Target: a bacterial L,D-TPase catalytic domain-containing protein.

Target sequence: MDLIVKRVGDGWQASYGGKVWRAAVGRSGIQAEKTEGDGVSPIGCWPILRVLYRADKLAAPPVSVFETARIEPNDGWCDAPDHPDYNRPVSLPFEASHEEMWREDDVYDIVVVLGHNHDPIVPGAGSAIFLHVASEGYGPTAGCAALTREDLLEFLAMARPGTRLCFQGED

Starting nanobody, numbered sequentially along the chain: EVQLVESGGGLVQPGRSLTLSCAASGFSLSDAILGWYRQAPGKQRELVAAIYREFIRYADSVKGRFTISRDNAKNSIYLQMNSLRPEDTALYYCAAITLKENVKGYWGQGTQVTVSS

The predicted pose of the binder on its target:
């Protein structure tokens, strides 16, 4: 059983185990072709690898069957397509293009790491495709899926071992 | 006001059993992610077991020995601990994460379990 993310009407929904939640996806929608920086949420089913969270912002670690680890102030994620650490966690300071995982906003309060472009990593095929906390108003992401903090915590508490996130294309 | 009160801890010999209880007030159990955590001296607090609706999770170290259960009529959760080992010695906490309106976390005071000869 997988978390299915798809277009419904003018918006996006995620569904799992009889629950349906409003979702956000990349600004370019769900598409088959993805390159770094294109705003696409890539069609396919991507395994959940681990859960990262801000221990300073949550009352308790997320309850889930997945490996769970804290985000630290010096955690980054390399998004430089020509770097050997492309699409991998890195420590800050870091010499190439990267995301900072310790953000000032709330969107990385919980980050579910997905197996998109992971094994093997193809340079330029996309990086940092996560499931994370939605911004206020469900603003589009750069390619991630997003749920509210409440809905994400609920999903994680329900999720079985081996659950994947599937970006489902149009029929 | 949300309150969680644990009971049932104590000193037991290895191989024996204990049942921990946690009485909740101020919220419905069906609206919360509920769990048991433990903290041994000098270690970080770790998840032992959790329940949300029909979804149950156990730490690998307790699978097959511990069972979490819920009684909605008594607004309580339980942890049945069988085949106890000295490594299970810890302060055990009941916790609830409520999801309505705002995410909030609540902890009980803890109940001590000591497993020794």
């Amino acid at each position: 059983m997988d978390l299915i993310v798809k277009r419904v009407g003018d918006g996006w929904q995620a569904s799992y185990g009889g629950k349906v939640w409003r979702a956000a996806v990349g600004r370019s929608g769900i598409q088959a072709e993805k390159t770094e920086g294109d705003g696409v949420s890539p069609i396919g089913c991507w395994p959940i690898l681990r859960v990262l969270y801000r221990a300073d912002k949550l009352a308790a670690p997320p309850v889930s069957v997945f490996e769970t680890a804290r985000i630290e102030p010096n955690d980054g994620w390399c998004d430089a397509p020509d770097h050997p650490d492309y699409n991998r966690p890195v420590s800050l300071p870091f010499e190439a293009s990267h995301e900072e995982m310790w953000r000032e906003d709330d969107v990385y309060d919980i980050v579910v790491v997905l197996g998109h472009n992971h094994d093997p990593i193809v340079p330029g095929a996309g990086s940092a495709i996560f499931l994370h906390v939605a911004s206020e108003g469900y603003g589009p992401t750069a390619g991630c899926a997003a749920l509210t903090r409440e809905d994400l915590l609920e999903f994680l508490a329900m999720a079985r071992p081996g659950t994947r996130l599937c970006f489902q294309g149009e029929d | 006001e949300v309150q969680l009160v644990e009971s049932g801890g104590g000193l037991v010999q290895p191989g024996r059993s204990l049942t921990l209880s946690c009485a909740a007030s101020g919220f419905s159990l069906s609206d919360a992610i509920l769990g048991w955590y433990r903290q041994a001296p000098g270690k970080q607090r770790e998840l032992v077991a959790a329940i949300y609706r029909e979804f149950i999770r156990y730490a690998d170290s307790v699978k097959g020995r511990f069972t979490i259960s819920r009684d909605n009529a008594k607004n309580s959760i339980y942890l049945q601990m069988n085949s106890l080992r000295p490594e299970d010695t810890a302060l055990y906490y009941c916790a609830a994460i409520t999801l309505k309106e705002n995410v909030k976390g609540y902890w009980g005071q803890g109940t001590q379990v000591t497993v020794s000869s």

All structures and binding outcomes here are predicted, and none has been measured.

## Mutant 1: L99→H

Problem: The binder's L99, in CDR3, lies against target L153 and E154. What does L99→H do?

Solution: Predicted binding is greatly reduced, so the starting nanobody remains the working design. The mutant cannot be placed reliably on the target. A polar ring is probably a poor substitute for leucine beside the nonpolar L153.

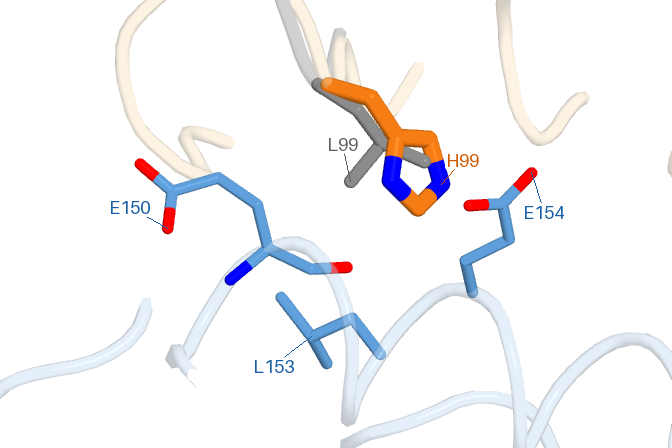
L99→H overlaid on the earlier design's pose, with the old side chain gray, the new one orange and target E150, L153 and E154 blue. Only one of the repeated predictions is pictured each time, with dashes for its possible hydrogen bonds; only those that persist from model to model count as bonds in the text.

## Mutant 2: R57→N

Problem: In CDR2, the binder's R57 touches target V65. How does R57→N fare?

Solution: Predicted binding is improved, and the substitution enters the working design. N57 still touches V65 and adds a hydrogen bond to the backbone of target A159. Elsewhere, binder L47 meets target S64, while binder A50 leaves target V63. The short amide likely suits the exposed backbone of this target loop.

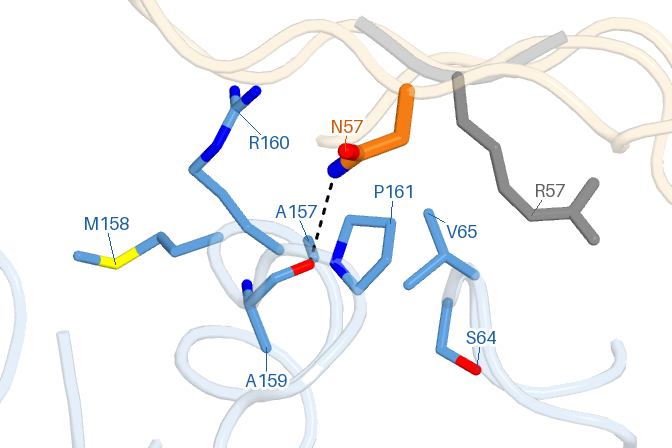
R57→N with target S64, V65 and the stretch from A157 to P161.

## Mutant 3: L99→W

Problem: Binder L99 rests on a target helix at L153 and E154. What follows from L99→W?

Solution: The mutant ranks far lower, and leucine stays. W99 touches target E150 instead of those two residues, although binder N57 gains a hydrogen bond to the backbone of target A157. The large ring probably cannot settle where leucine does.

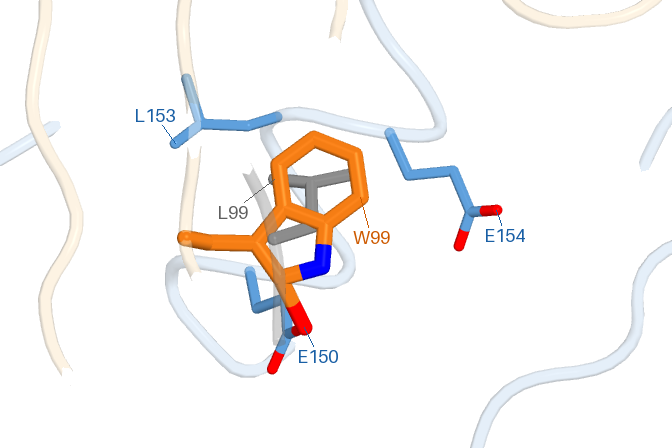
L99→W beside target E150, L153 and E154.

## Mutant 4: F55→L

Problem: The binder's F55, in CDR2, sits against target M158. What is the effect of F55→L?

Solution: It is predicted to weaken binding severely and is dropped. No dependable bound arrangement emerges, so there are no new contacts to interpret. Hydrophobic character alone appears insufficient here.

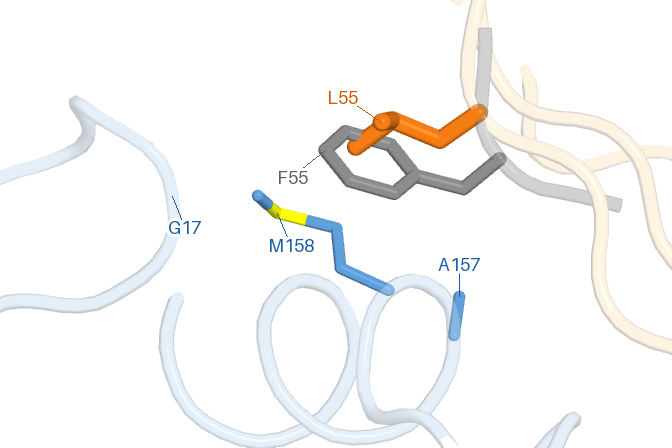
F55→L with target G17, A157 and M158.

## Mutant 5: F55→N

Problem: F55→N puts a small amide in place of the binder ring that touches target M158. How does it compare with the working design?

Solution: Predicted affinity is lower, and F55 is retained. N55 still reaches M158, but it probably covers the methionine less well than a broad aromatic face does.

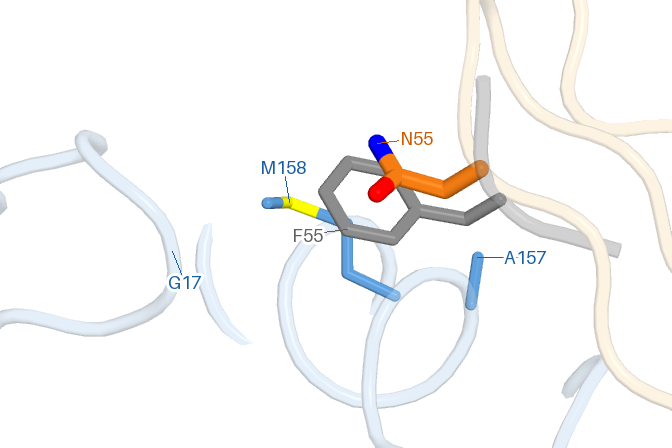
F55→N near target G17, A157 and M158.

## Mutant 6: I97→G

Problem: Binder I97, in CDR3, contacts target A60. What happens with I97→G?

Solution: The substitution is predicted to destabilize the complex greatly and is not kept. Where this mutant would sit is uncertain. Glycine removes the nonpolar side chain and frees the backbone, so it may both leave a gap and loosen CDR3.

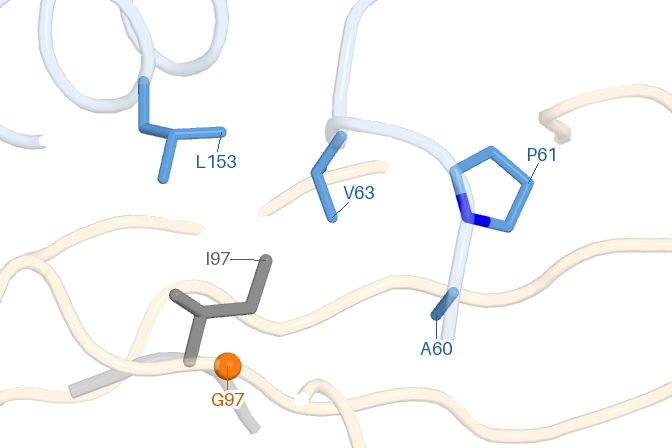
I97→G with target A60, P61, V63 and L153.

## Mutant 7: V103→W

Problem: The binder's V103, also in CDR3, nestles against target R149, E150 and L153. Where does V103→W rank?

Solution: It ranks far lower, leaving valine in place. W103 touches target E150, L153 and E154 but not R149, and binder L99 loses contact with L153. The bulky ring seems to crowd its neighbor away from that part of the helix.

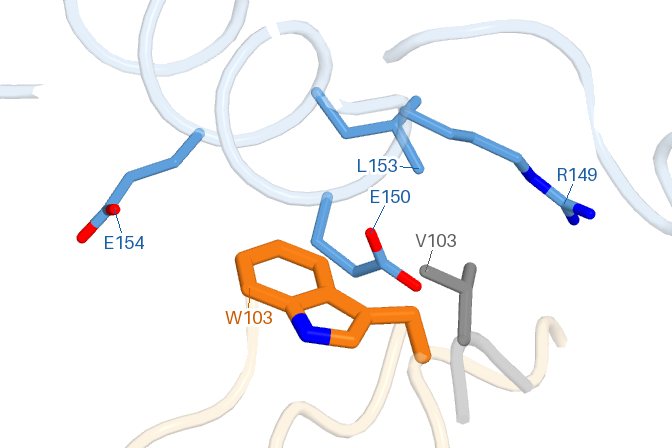
V103→W alongside target R149, E150, L153 and E154.

## Mutant 8: R53→H

Problem: Binder R53, in CDR2, lies near target K19, which is also positively charged. What does R53→H do?

Solution: Predicted binding is essentially unchanged, and the working design keeps R53. H53 makes no lasting contact with the target. A mostly neutral histidine should ease any repulsion, which suggests that the like charges cost little.

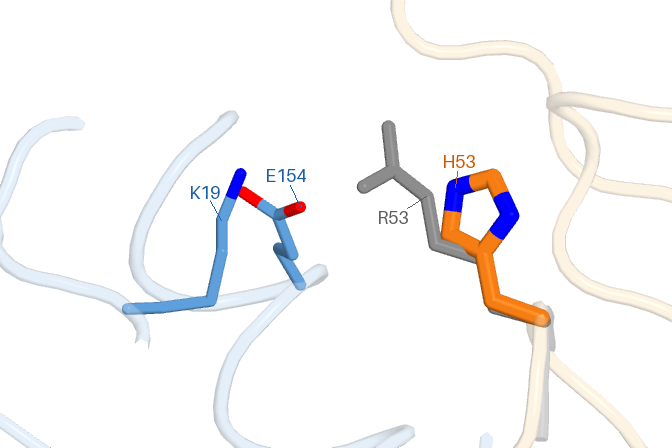
R53→H with target K19 and E154.

## Mutant 9: F55→M

Problem: F55→M gives the binder a flexible, sulfur-containing chain where its ring meets target M158. What is the result?

Solution: Predicted binding is reduced, so the substitution is set aside. M55 touches target M158 and R160, and binder A50 regains target V63. These added contacts apparently do not make up for the flat, rigid ring.

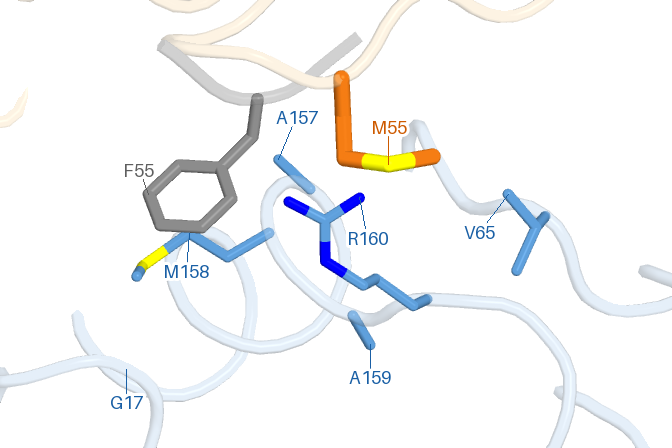
F55→M among target G17, V65 and A157 to R160.

## Mutant 10: N102→G

Problem: The binder's N102, in CDR3, has no consistent contact with the target. How does N102→G fare?

Solution: Predicted affinity is higher, and G102 joins N57 in the working design. Glycine makes no consistent contact either, so the contacts do not explain the gain. It may let CDR3 bend more easily next to binder V103.

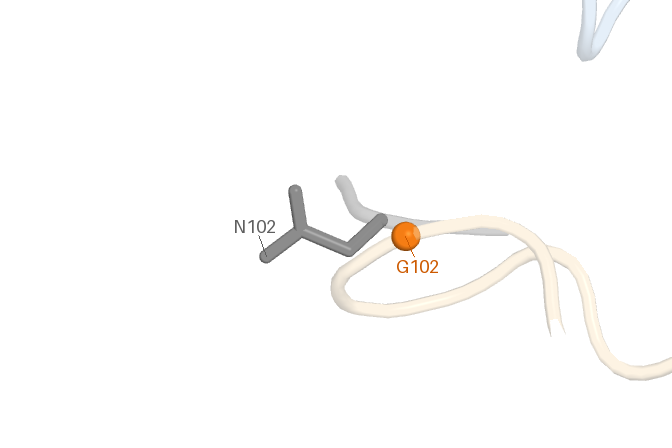
N102→G, with no target residue close enough to be drawn.

## Mutant 11: V103→F

Problem: Binder V103 meets target R149, E150 and L153. With glycine now beside it, what comes of V103→F?

Solution: Predicted binding is sharply reduced, and V103 stays. F103 keeps E150 and L153 but loses R149, while binder N57 adds a hydrogen bond to the backbone of target A157. Both aromatic replacements give up R149, suggesting a site suited to a compact side chain.

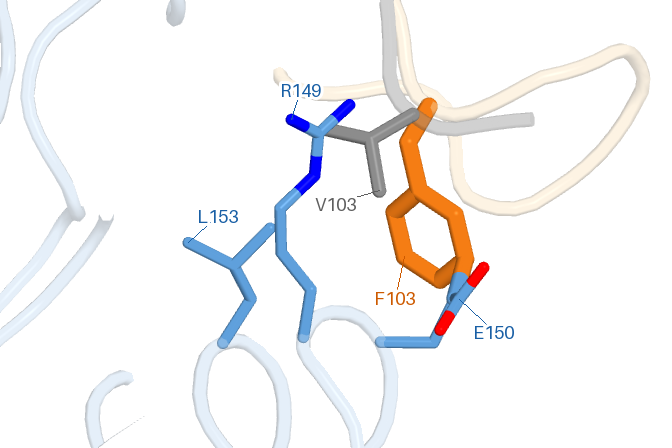
V103→F beside target R149, E150 and L153.

## Mutant 12: Y52→I

Problem: In CDR2, binder Y52 hydrogen-bonds to target E154 and lies against E154, A157 and M158. What does Y52→I change?

Solution: It is predicted to weaken binding and is not carried forward. I52 touches the same residues but has no hydroxyl for the hydrogen bond. Binder R53 gains a salt bridge with E154, and binder N57 a hydrogen bond to the A157 backbone. These apparently fail to compensate for the tyrosine's ring and hydroxyl.

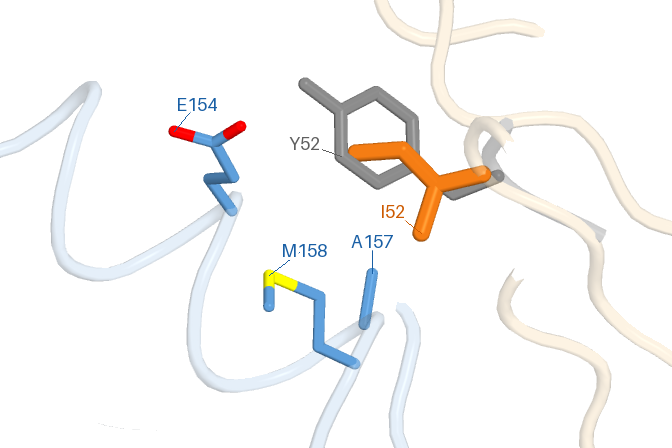
Y52→I with target E154, A157 and M158.

## Mutant 13: F55→G

Problem: Binder F55 leans on target M158. How does the complex respond to F55→G?

Solution: Predicted affinity is much lower, and the working design stands. G55 has no lasting target contact. In the binder's framework, Y37 now touches target V63 and hydrogen-bonds to the backbone of target P62, while L47 reaches target V65. Losing the contact between position 55 and M158 probably outweighs these additions.

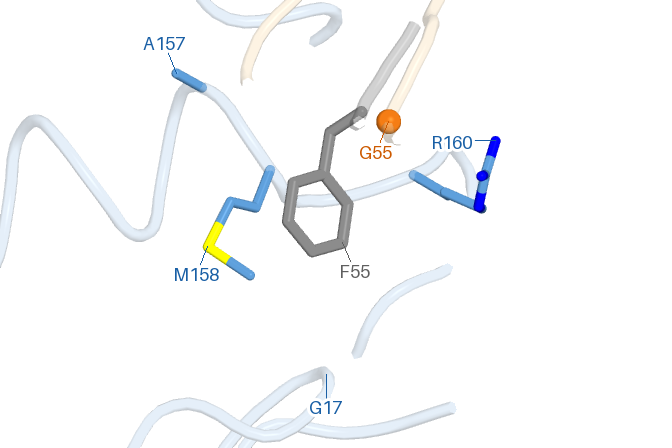
F55→G near target G17, A157, M158 and R160.

## Mutant 14: F55→D

Problem: F55→D places a negative charge where the binder's ring contacts target M158. Where does this mutant rank?

Solution: It ranks lower, so phenylalanine remains. D55 keeps the M158 contact, but a small carboxylate is likely a poorer partner for methionine than an aromatic ring. The contacts leave unexplained why aspartate and asparagine are tolerated better than leucine.

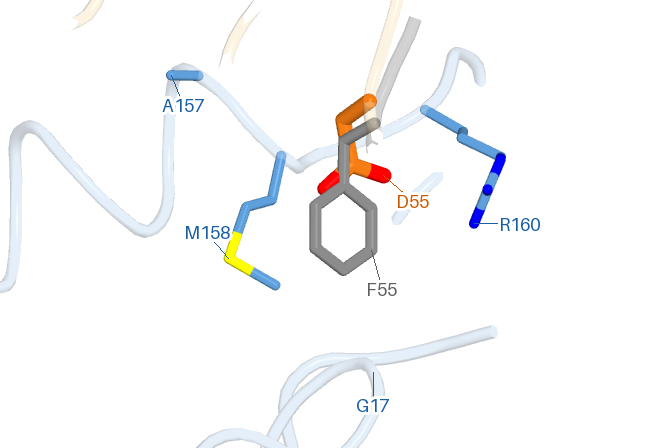
F55→D with target G17, A157, M158 and R160.

## Mutant 15: L29→V

Problem: The binder's L29, in CDR1, makes no regular contact with the target. What is the effect of L29→V?

Solution: The substitution is predicted to strengthen binding and is kept. V29 also lacks a regular target contact, but binder Y37 now touches target P61. The smaller side chain may subtly alter the nanobody's internal packing, although the contacts do not establish a cause.

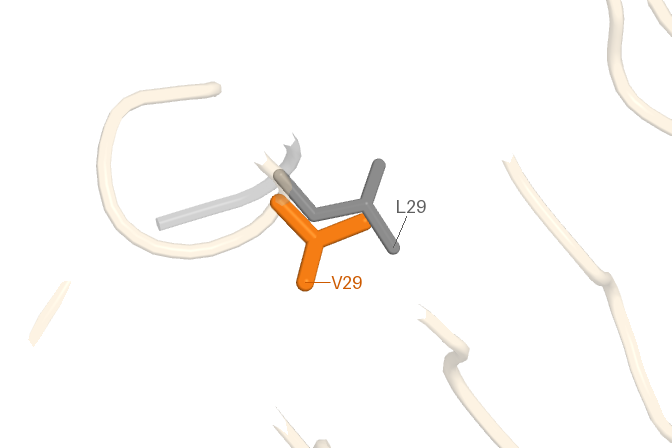
L29→V, with no target residue near enough to show.

## What this target wants from a binder

The best design overall carries L29→V + R57→N + N102→G. It ranks far higher than the starting nanobody, and its interface is predicted with confidence.

Final sequence: EVQLVESGGGLVQPGRSLTLSCAASGFSVSDAILGWYRQAPGKQRELVAAIYREFINYADSVKGRFTISRDNAKNSIYLQMNSLRPEDTALYYCAAITLKEGVKGYWGQGTQVTVSS

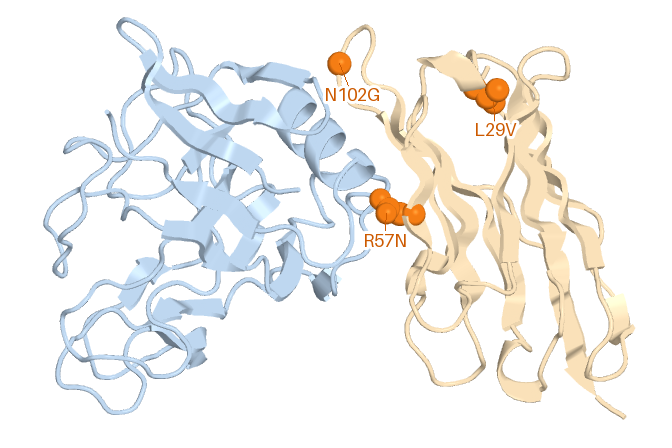
The whole final complex, with the target pale blue, the binder pale orange and the side chains changed by L29→V + R57→N + N102→G as orange spheres.

The predictions favor a binder that covers the target helix from R149 to M158, and the loop around A60 to V65, with closely fitting, mostly nonpolar side chains. In the final design, binder I33 and I97 each bridge target V63 and L153, while binder L99 and V103 lie along the helix. Isoleucine at 97, leucine at 99 and a compact valine at 103 are preferred to the alternatives tried. Framework residues Y37, L47 and W107 cover the target loop.

In CDR2, the predictions favor tyrosine at 52 to hydrogen-bond with target E154, and phenylalanine at 55 against target M158. They also favor asparagine at 57, which in the final design hydrogen-bonds to target R160 and the backbone of target A159. Away from direct contact, the binder ranks higher with valine at 29 and glycine at 102.

The binder substitutions most to avoid, according to the predictions, are glycine at 97, histidine or tryptophan at 99, large aromatics at 103, and leucine or glycine at 55. Isoleucine at 52 and asparagine, methionine or aspartate at 55 carry smaller but clear predicted costs.